A minibinder against a cyanobacterial pentapeptide repeat protein

The surface our binder covers is made of loops, and it offers a mixture of exposed tryptophans, charged side chains and open backbone. It belongs to a pentapeptide repeat-containing protein from Cyanobacteriota.

Here is the target sequence: MRANFRKAHLNQSVLRDANLTRAYLGDAHLEEADIRGATFKFAYLSQANLKGANLCGANLTDAKISEEQLAQAKTNWATILPSGKRRIW

And here is the starting binder, a helical protein of 90 residues: SNLTAEEKEKLKKAVRLLRRAAELLIGGATKDDVKGYEEKAAGYGVKKAIEIVAALQEVINEPGLTRAHYVKKLKAFIEYADEIMEALNQ

Structure prediction before any mutation:
């Protein structure tokens, strides 16, 4: 269950509700991707380009992703952050 | 968030109502059955309460959900409500 998408070209792809638990997404190109509701639990997202990606409702618990990367993506009340908690304020 | 003590108490009441609405929806209530909960929660006049009502409405009004997916999203809303309540009780 561990997908390898290192450096993958996934711009504008549709990965809604995908199970990407423990996936390797380092340096992946995910600009403008629709990844709503996907799970990234324990996934490696270091240096992935998430500019404009839709992470609404995604689960990022324990994912390796920086605050800067998250700030470039769209999130909402349902998004679970790497801490395992939602941004409630 | 910088809420006064009065605003915090109003928000707690709103969150409790909206959490109960979500539970009723999981149990089979219709969106019309919970409309009163939404109106009462918004009526407390705290901006954050209105935002939480909108979050529940996003789930209720999302088209094309299976029953199982709808229940999963309502459970996610309950988790969100519980996280807010935990923060308010600190």
């Amino acid at each position: 269950m561990r997908a390898n998408f290192r450096k993958a070209h996934l711009n504008q792809s549709v990965l809604r509700d995908a199970n990407l638990t423990r996936a390797y997404l380092g340096d992946a190109h995910l600009e403008e991707a629709d990844i709503r509701g996907a799970t990234f639990k324990f996934a490696y997202l270091s240096q992935a380009n998430l500019k404009g990606a839709n992470l609404c409702g995604a689960n990022l618990t324990d994912a390796k992703i920086s605050e800067e990367q998250l700030a470039q993506a769209k999130t909402n009340w349902a998004t679970i952050l790497p801490s395992g908690k939602r941004r409630i304020w | 968030s910088n809420l006064t003590a009065e605003e915090k108490e109003k928000l707690k009441k709103a969150v409790r109502l909206l959490r109960r609405a979500a539970e009723l929806l999981i149990g089979g209530a219709t969106k019309d059955d919970v409309k009163g909960y939404e109106e009462k929660a918004a009526g407390y006049g705290v901006k954050k309460a209105i935002e939480i009502v909108a979050a529940l409405q996003e789930v209720i009004n999302e088209p094309g959900l299976t029953r199982a997916h709808y229940v999963k999203k309502l459970k996610a809303f309950i988790e969100y409500a519980d996280e807010i309540m935990e923060a308010l009780n600190q």

All the structures and binding effects we will discuss are model predictions, and none should be taken as an experimental finding.

At the start, the binder's A55, V59, F77 and Y80 gather around the target's W77, while its S1, L11, K48, A87 and L88 meet the target's W89. Binder E79 and E83 pair with target R86. We compare each mutant with the reference, meaning the best design so far, and every swap refers to a binder position.

We begin with E83Y/A87W, and the predicted affinity falls sharply. In helix 4, E83 forms a salt bridge with the target's R86 and hydrogen-bonds to its backbone, while A87 rests against target W89. The mutant has no reliable modelled pose, so we cannot read new contacts. Losing the charge or crowding the tryptophan could each be responsible.

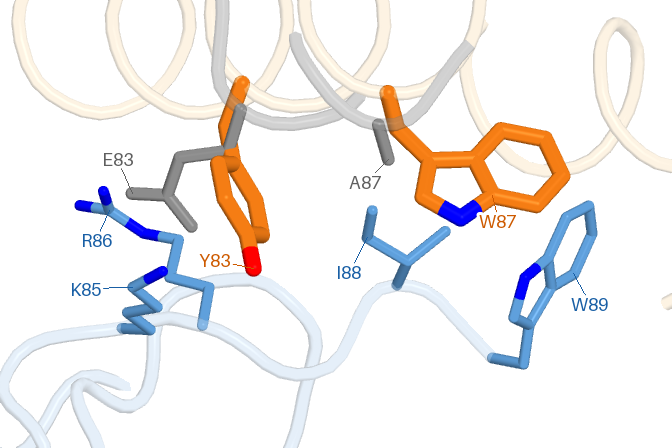
E83Y/A87W beside target K85, R86, I88 and W89, with old side chains in gray, new ones in orange and target residues in blue. The close-ups each come from a single predicted structure, whose polar contacts are dashed; the text goes by what most predictions agree on, which may be fewer bonds.

With K48L/H69A in place, the target is predicted to be engaged less well than by the reference. K48, in helix 3, lies against target W89 and hydrogen-bonds to the backbone of target I88, a bond that a leucine side chain cannot make. H69 only grazes target D17. That makes K48L the likelier culprit, though the mutant's placement is too uncertain to tell.

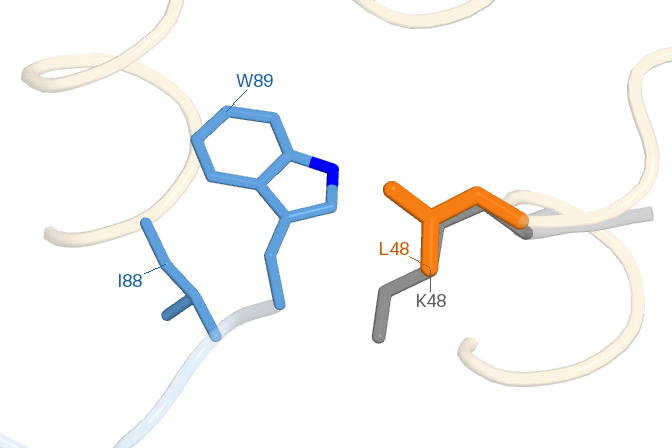
K48L with target I88 and W89.

Carrying T4S/A54G, the binder plausibly binds better, according to the prediction. Position 4 is in a loop and position 54 in helix 3, and neither keeps a steady contact with the target before or after. The contacts don't explain this gain. The mutant becomes our reference.

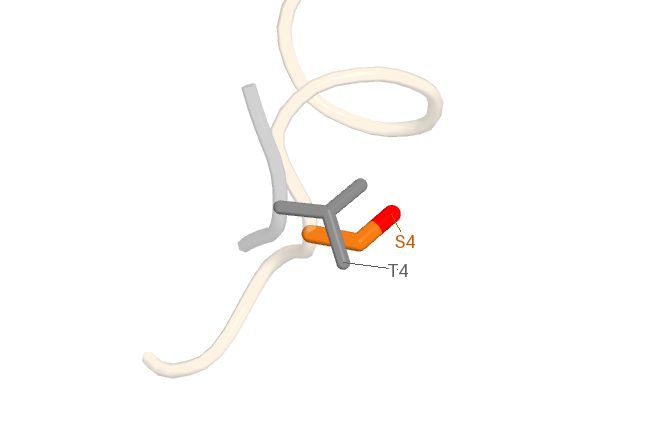
T4S, with no target residue near enough to be drawn.

K73W renders the binder far more potent at binding in the model. The lysine in helix 4 only brushes target W77, whereas the tryptophan lies against target G57, W77 and A78. A broad, flat ring suits a patch where small residues flank an aromatic one, and it probably buries surface the lysine left open. Salt bridges also appear from binder E62 to target R36 and from binder K72 to target D17. We carry this swap forward.

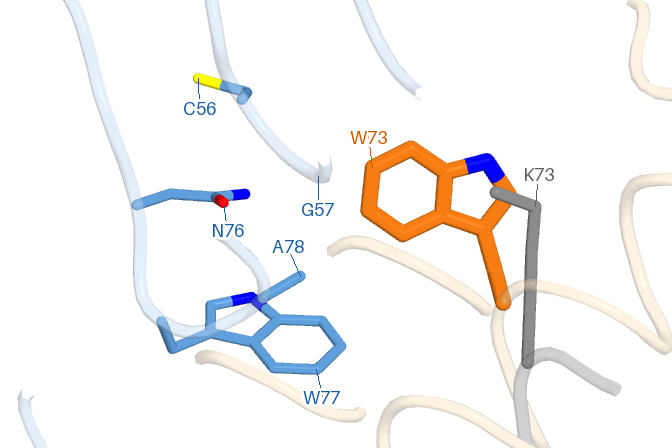
K73W with target C56, G57, N76, W77 and A78.

With E58S/A76D, the predicted affinity drops steeply. Serine keeps the hydrogen bond that E58 makes from helix 3 to target W77. At position 76, in helix 4, a light touch on target W77 and R86 gives way to a salt bridge with R86. The contacts look favorable and don't account for the loss, although an aspartate next to an aromatic cluster may be costly to strip of water.

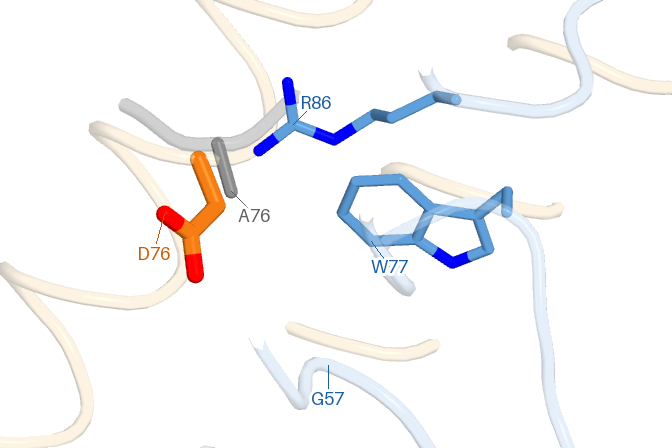
A76D with target G57, W77 and R86.

Given E58H/K72P, the modelled binder engages the target far worse than the reference does. Histidine loses the hydrogen bond to target W77 and only skims it and N76. Proline gives up both K72's salt bridge with target D17 and its hydrogen bond to the backbone of target G37, and it may distort helix 4 too. Either swap could be doing the damage.

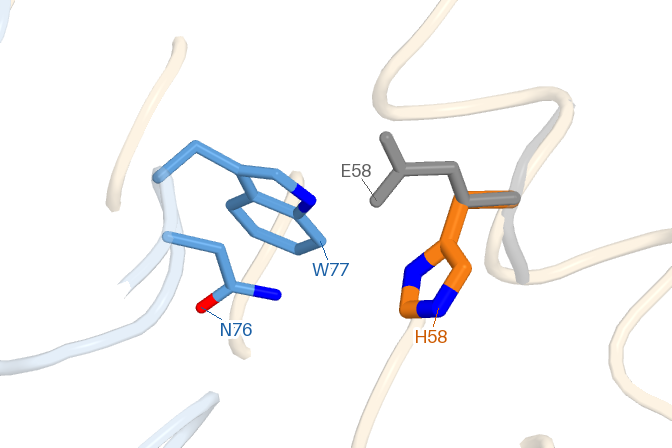
E58H with target N76 and W77.

The I84T/E86L mutant is expected to bind much more weakly. In helix 4, I84 sits against the target's I88, and E86 makes only glancing contact with target K85. No dependable pose emerges for the mutant. A smaller, more polar threonine may be a poor partner for isoleucine, but we cannot separate that from the loss of the glutamate.

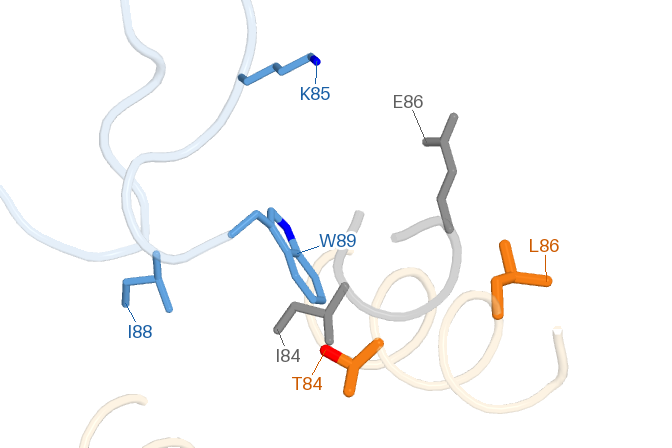
I84T/E86L with target K85, I88 and W89.

A76I/E79I makes the binder less potent at binding in the prediction. I76 now packs against target W77, and binder E58 gains a hydrogen bond to target N76. However, I79 cannot keep the salt bridge to target R86, and binder Y80 and E83 stop packing against that arginine. The looser hold on R86 seems to outweigh the new contacts.

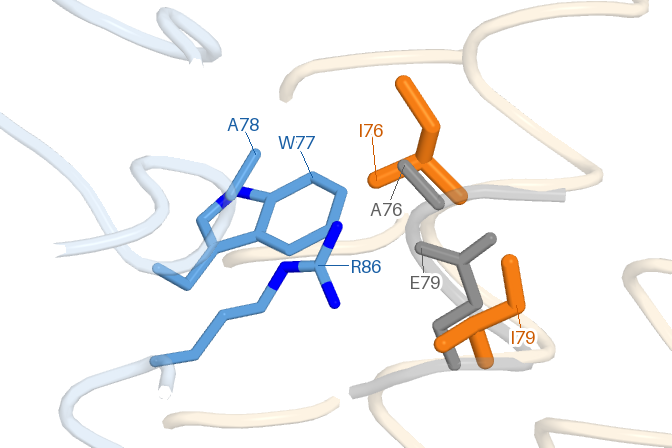
A76I/E79I with target W77, A78 and R86.

With L11W/F77I, the computed affinity falls a long way. Position 11, in helix 1, still meets target W89, position 77 still meets target W77, and binder L3, H69 and A76 even add contacts. But binder K48 loses its packing on W89, and E58 and V59 lose their hold on W77. Changing side-chain size at both tryptophans may dislodge helix 3.

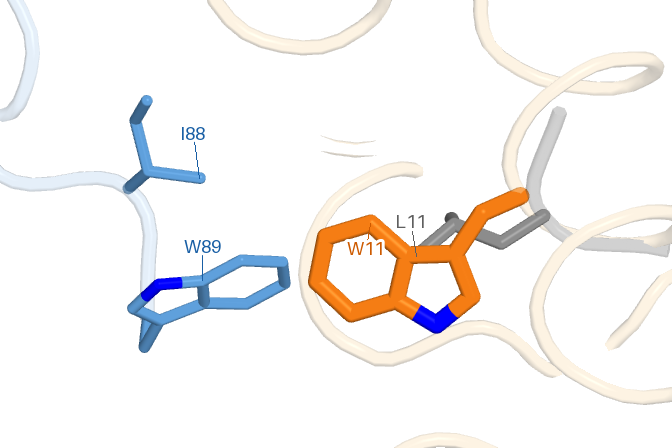
L11W with target I88 and W89.

With Y80V/E83K in place, predicted engagement is far poorer than the reference's. Y80 reaches from helix 4 across target W77, R86 and I88, a span that valine is too short to cover. Lysine at 83 would put a positive charge beside target R86. Both explanations are inferences, since the model cannot settle on a pose.

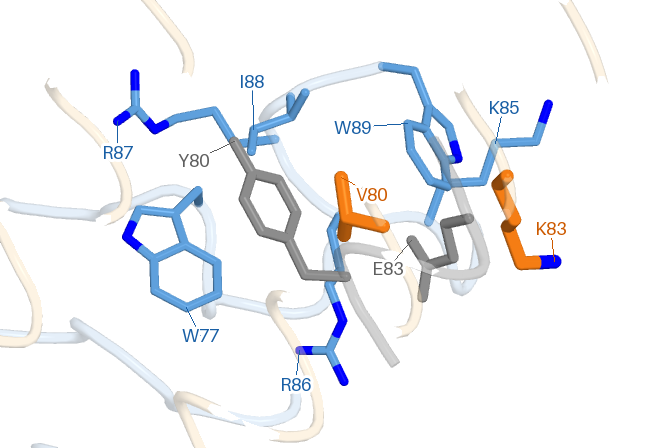
Y80V/E83K with target W77, K85, R86, R87, I88 and W89.

Bearing H69Y/Y80W, the binder is expected to bind about the same. Tyrosine lies against target D17 as the histidine does in the reference. W80 keeps target W77 and R86, and trades contact with I88 for a hydrogen bond to the backbone of R87. Binder L3 reaches target W89, while binder E62 loses its salt bridge. Another large aromatic seems tolerable at 80, but we keep the reference.

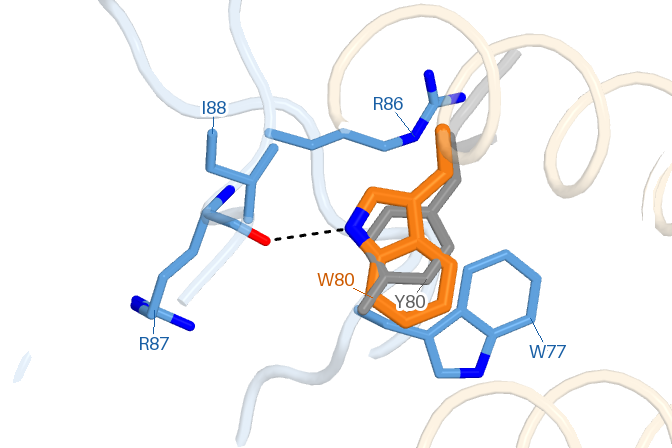
Y80W with target W77, R86, R87 and I88.

Q57E/L65K renders the binder more potent at binding, as modelled. Binder position 57, in helix 3, has no steady target contact either way. The new loop lysine comes close to target R16, a like charge, and binder E62 loses its salt bridge with target R36. Nothing in these contacts explains an improvement. Both swaps go into the reference.

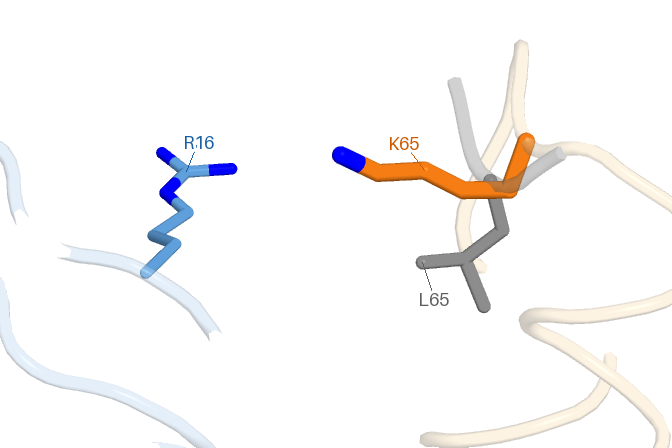
L65K with target R16.

With Y80D, the predicted affinity plunges. The ring that covers target W77, R86 and I88 is replaced by a short, charged side chain, and no convincing pose remains. Because this swap comes alone, we can assign the loss to position 80. Even with an arginine nearby, a negative charge apparently cannot stand in for broad packing.

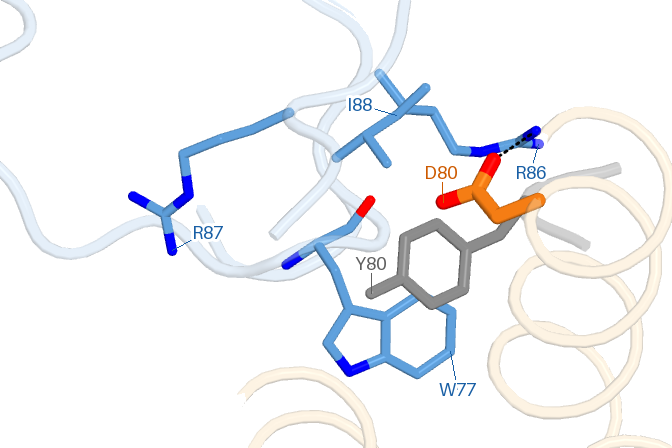
Y80D with target W77, R86, R87 and I88.

With S1Y/Y80I, the target is again predicted to be engaged far worse than by the reference. S1 sits against target W89 and Y80 across W77, R86 and I88, but the mutant cannot be placed with confidence. The tyrosine at position 1 may contribute, yet the result fits the idea that being hydrophobic is not enough at 80, and that a large ring is needed.

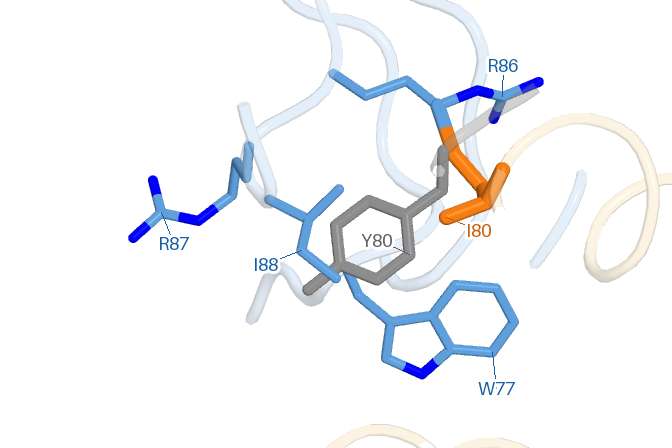
Y80I with target W77, R86, R87 and I88.

The K72Y/F77Y mutant plausibly binds worse, on the model's estimate. Y77 packs against target W77 just as the phenylalanine does. Y72 hydrogen-bonds to the backbone of target G57, but abandons the lysine's links to D17 and G37. Binder K65 also moves away from target R16. The lost salt bridge is a reasonable suspect, though the added hydroxyl at 77 could matter.

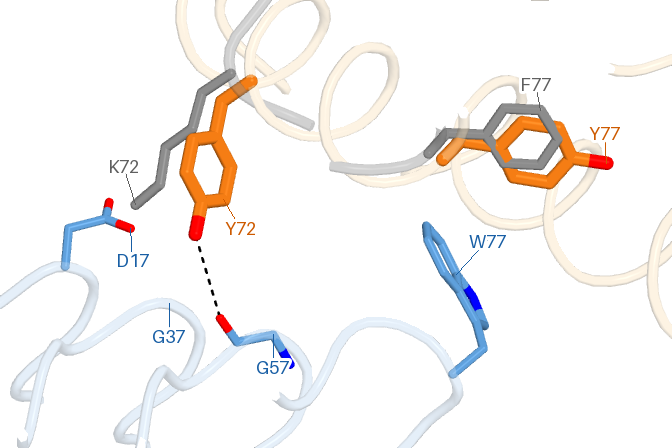
K72Y/F77Y with target D17, G37, G57 and W77.

A55P/L88F leaves the binder much less potent at binding in the prediction. P55 still touches target W77 and F88 still touches target W89, and binder I52, A76 and I84 add packing on these tryptophans. Yet binder K48 loses its hydrogen bond to the backbone of target I88. Proline may bend helix 3, or the larger ring may shift the target's tail.

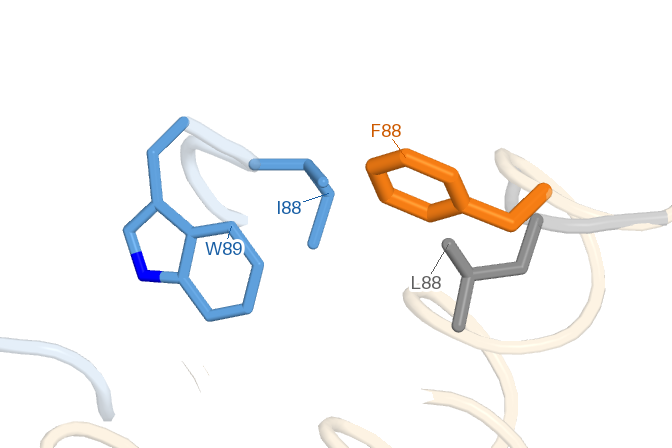
Binder swap L88F with target I88 and W89.

With E83Q/I84A, the computed affinity drops heavily. Glutamine keeps the hydrogen bond to the backbone of target R86 and packs against K85, R86 and I88, but it cannot form the salt bridge. Alanine still reaches target I88, with less surface to offer. Further along the helix, binder W73 loses target W77 and K72 loses target G37, suggesting that helix 4 sits differently.

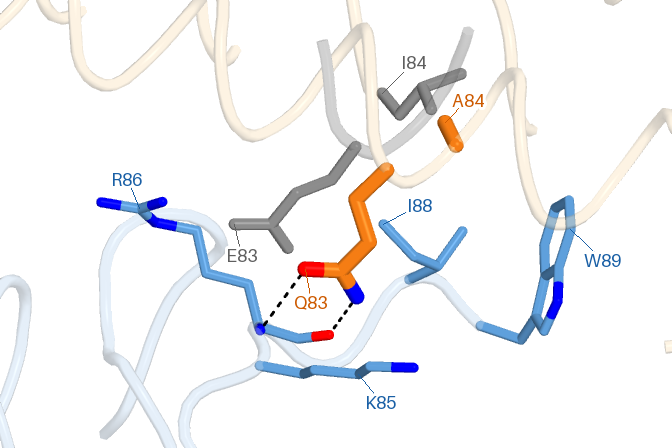
E83Q/I84A with target K85, R86, I88 and W89.

Our best design is therefore the start plus T4S/A54G/Q57E/L65K/K73W. It is predicted to bind far better than the start, with a confidently modelled interface.

Its sequence is: SNLSAEEKEKLKKAVRLLRRAAELLIGGATKDDVKGYEEKAAGYGVKKAIEIVGALEEVINEPGKTRAHYVKWLKAFIEYADEIMEALNQ

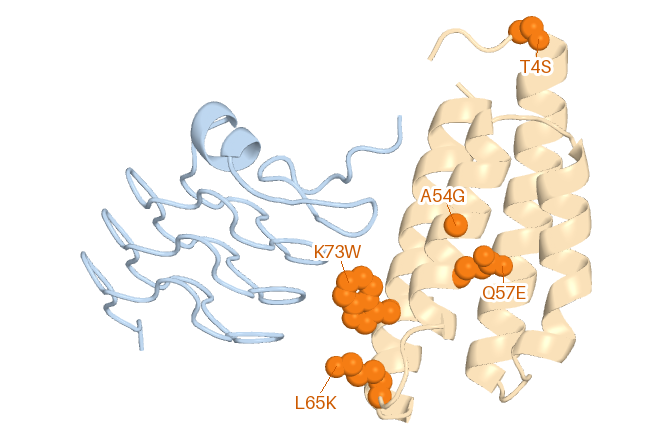
The final complex, with the target in pale blue, the binder in pale orange and the side chains that differ from the start as orange spheres.

So what does this target want? The predictions favor aromatic packing around its W77, above all from a tryptophan at binder position 73 and a tyrosine, or perhaps a tryptophan, at 80. Those two positions have the support of single swaps, while the rest is inferred from paired swaps and contacts. Binder A55, V59 and F77 complete that cluster, with E58 supplying a hydrogen bond. The predictions also favor glutamates at 79 and 83 for target R86, a lysine at 72 for target D17, and a lysine at 48 for the backbone of target I88. Binder I84 provides a hydrophobic partner for target I88, as binder L11 and L88 do for target W89.

They argue against small or nonaromatic side chains at 80, removing the charges that face target R86 and D17, prolines in the contacting helices, and extra bulk around target W89. And an added contact is no guarantee, since several mutants gain one and are still predicted to bind worse.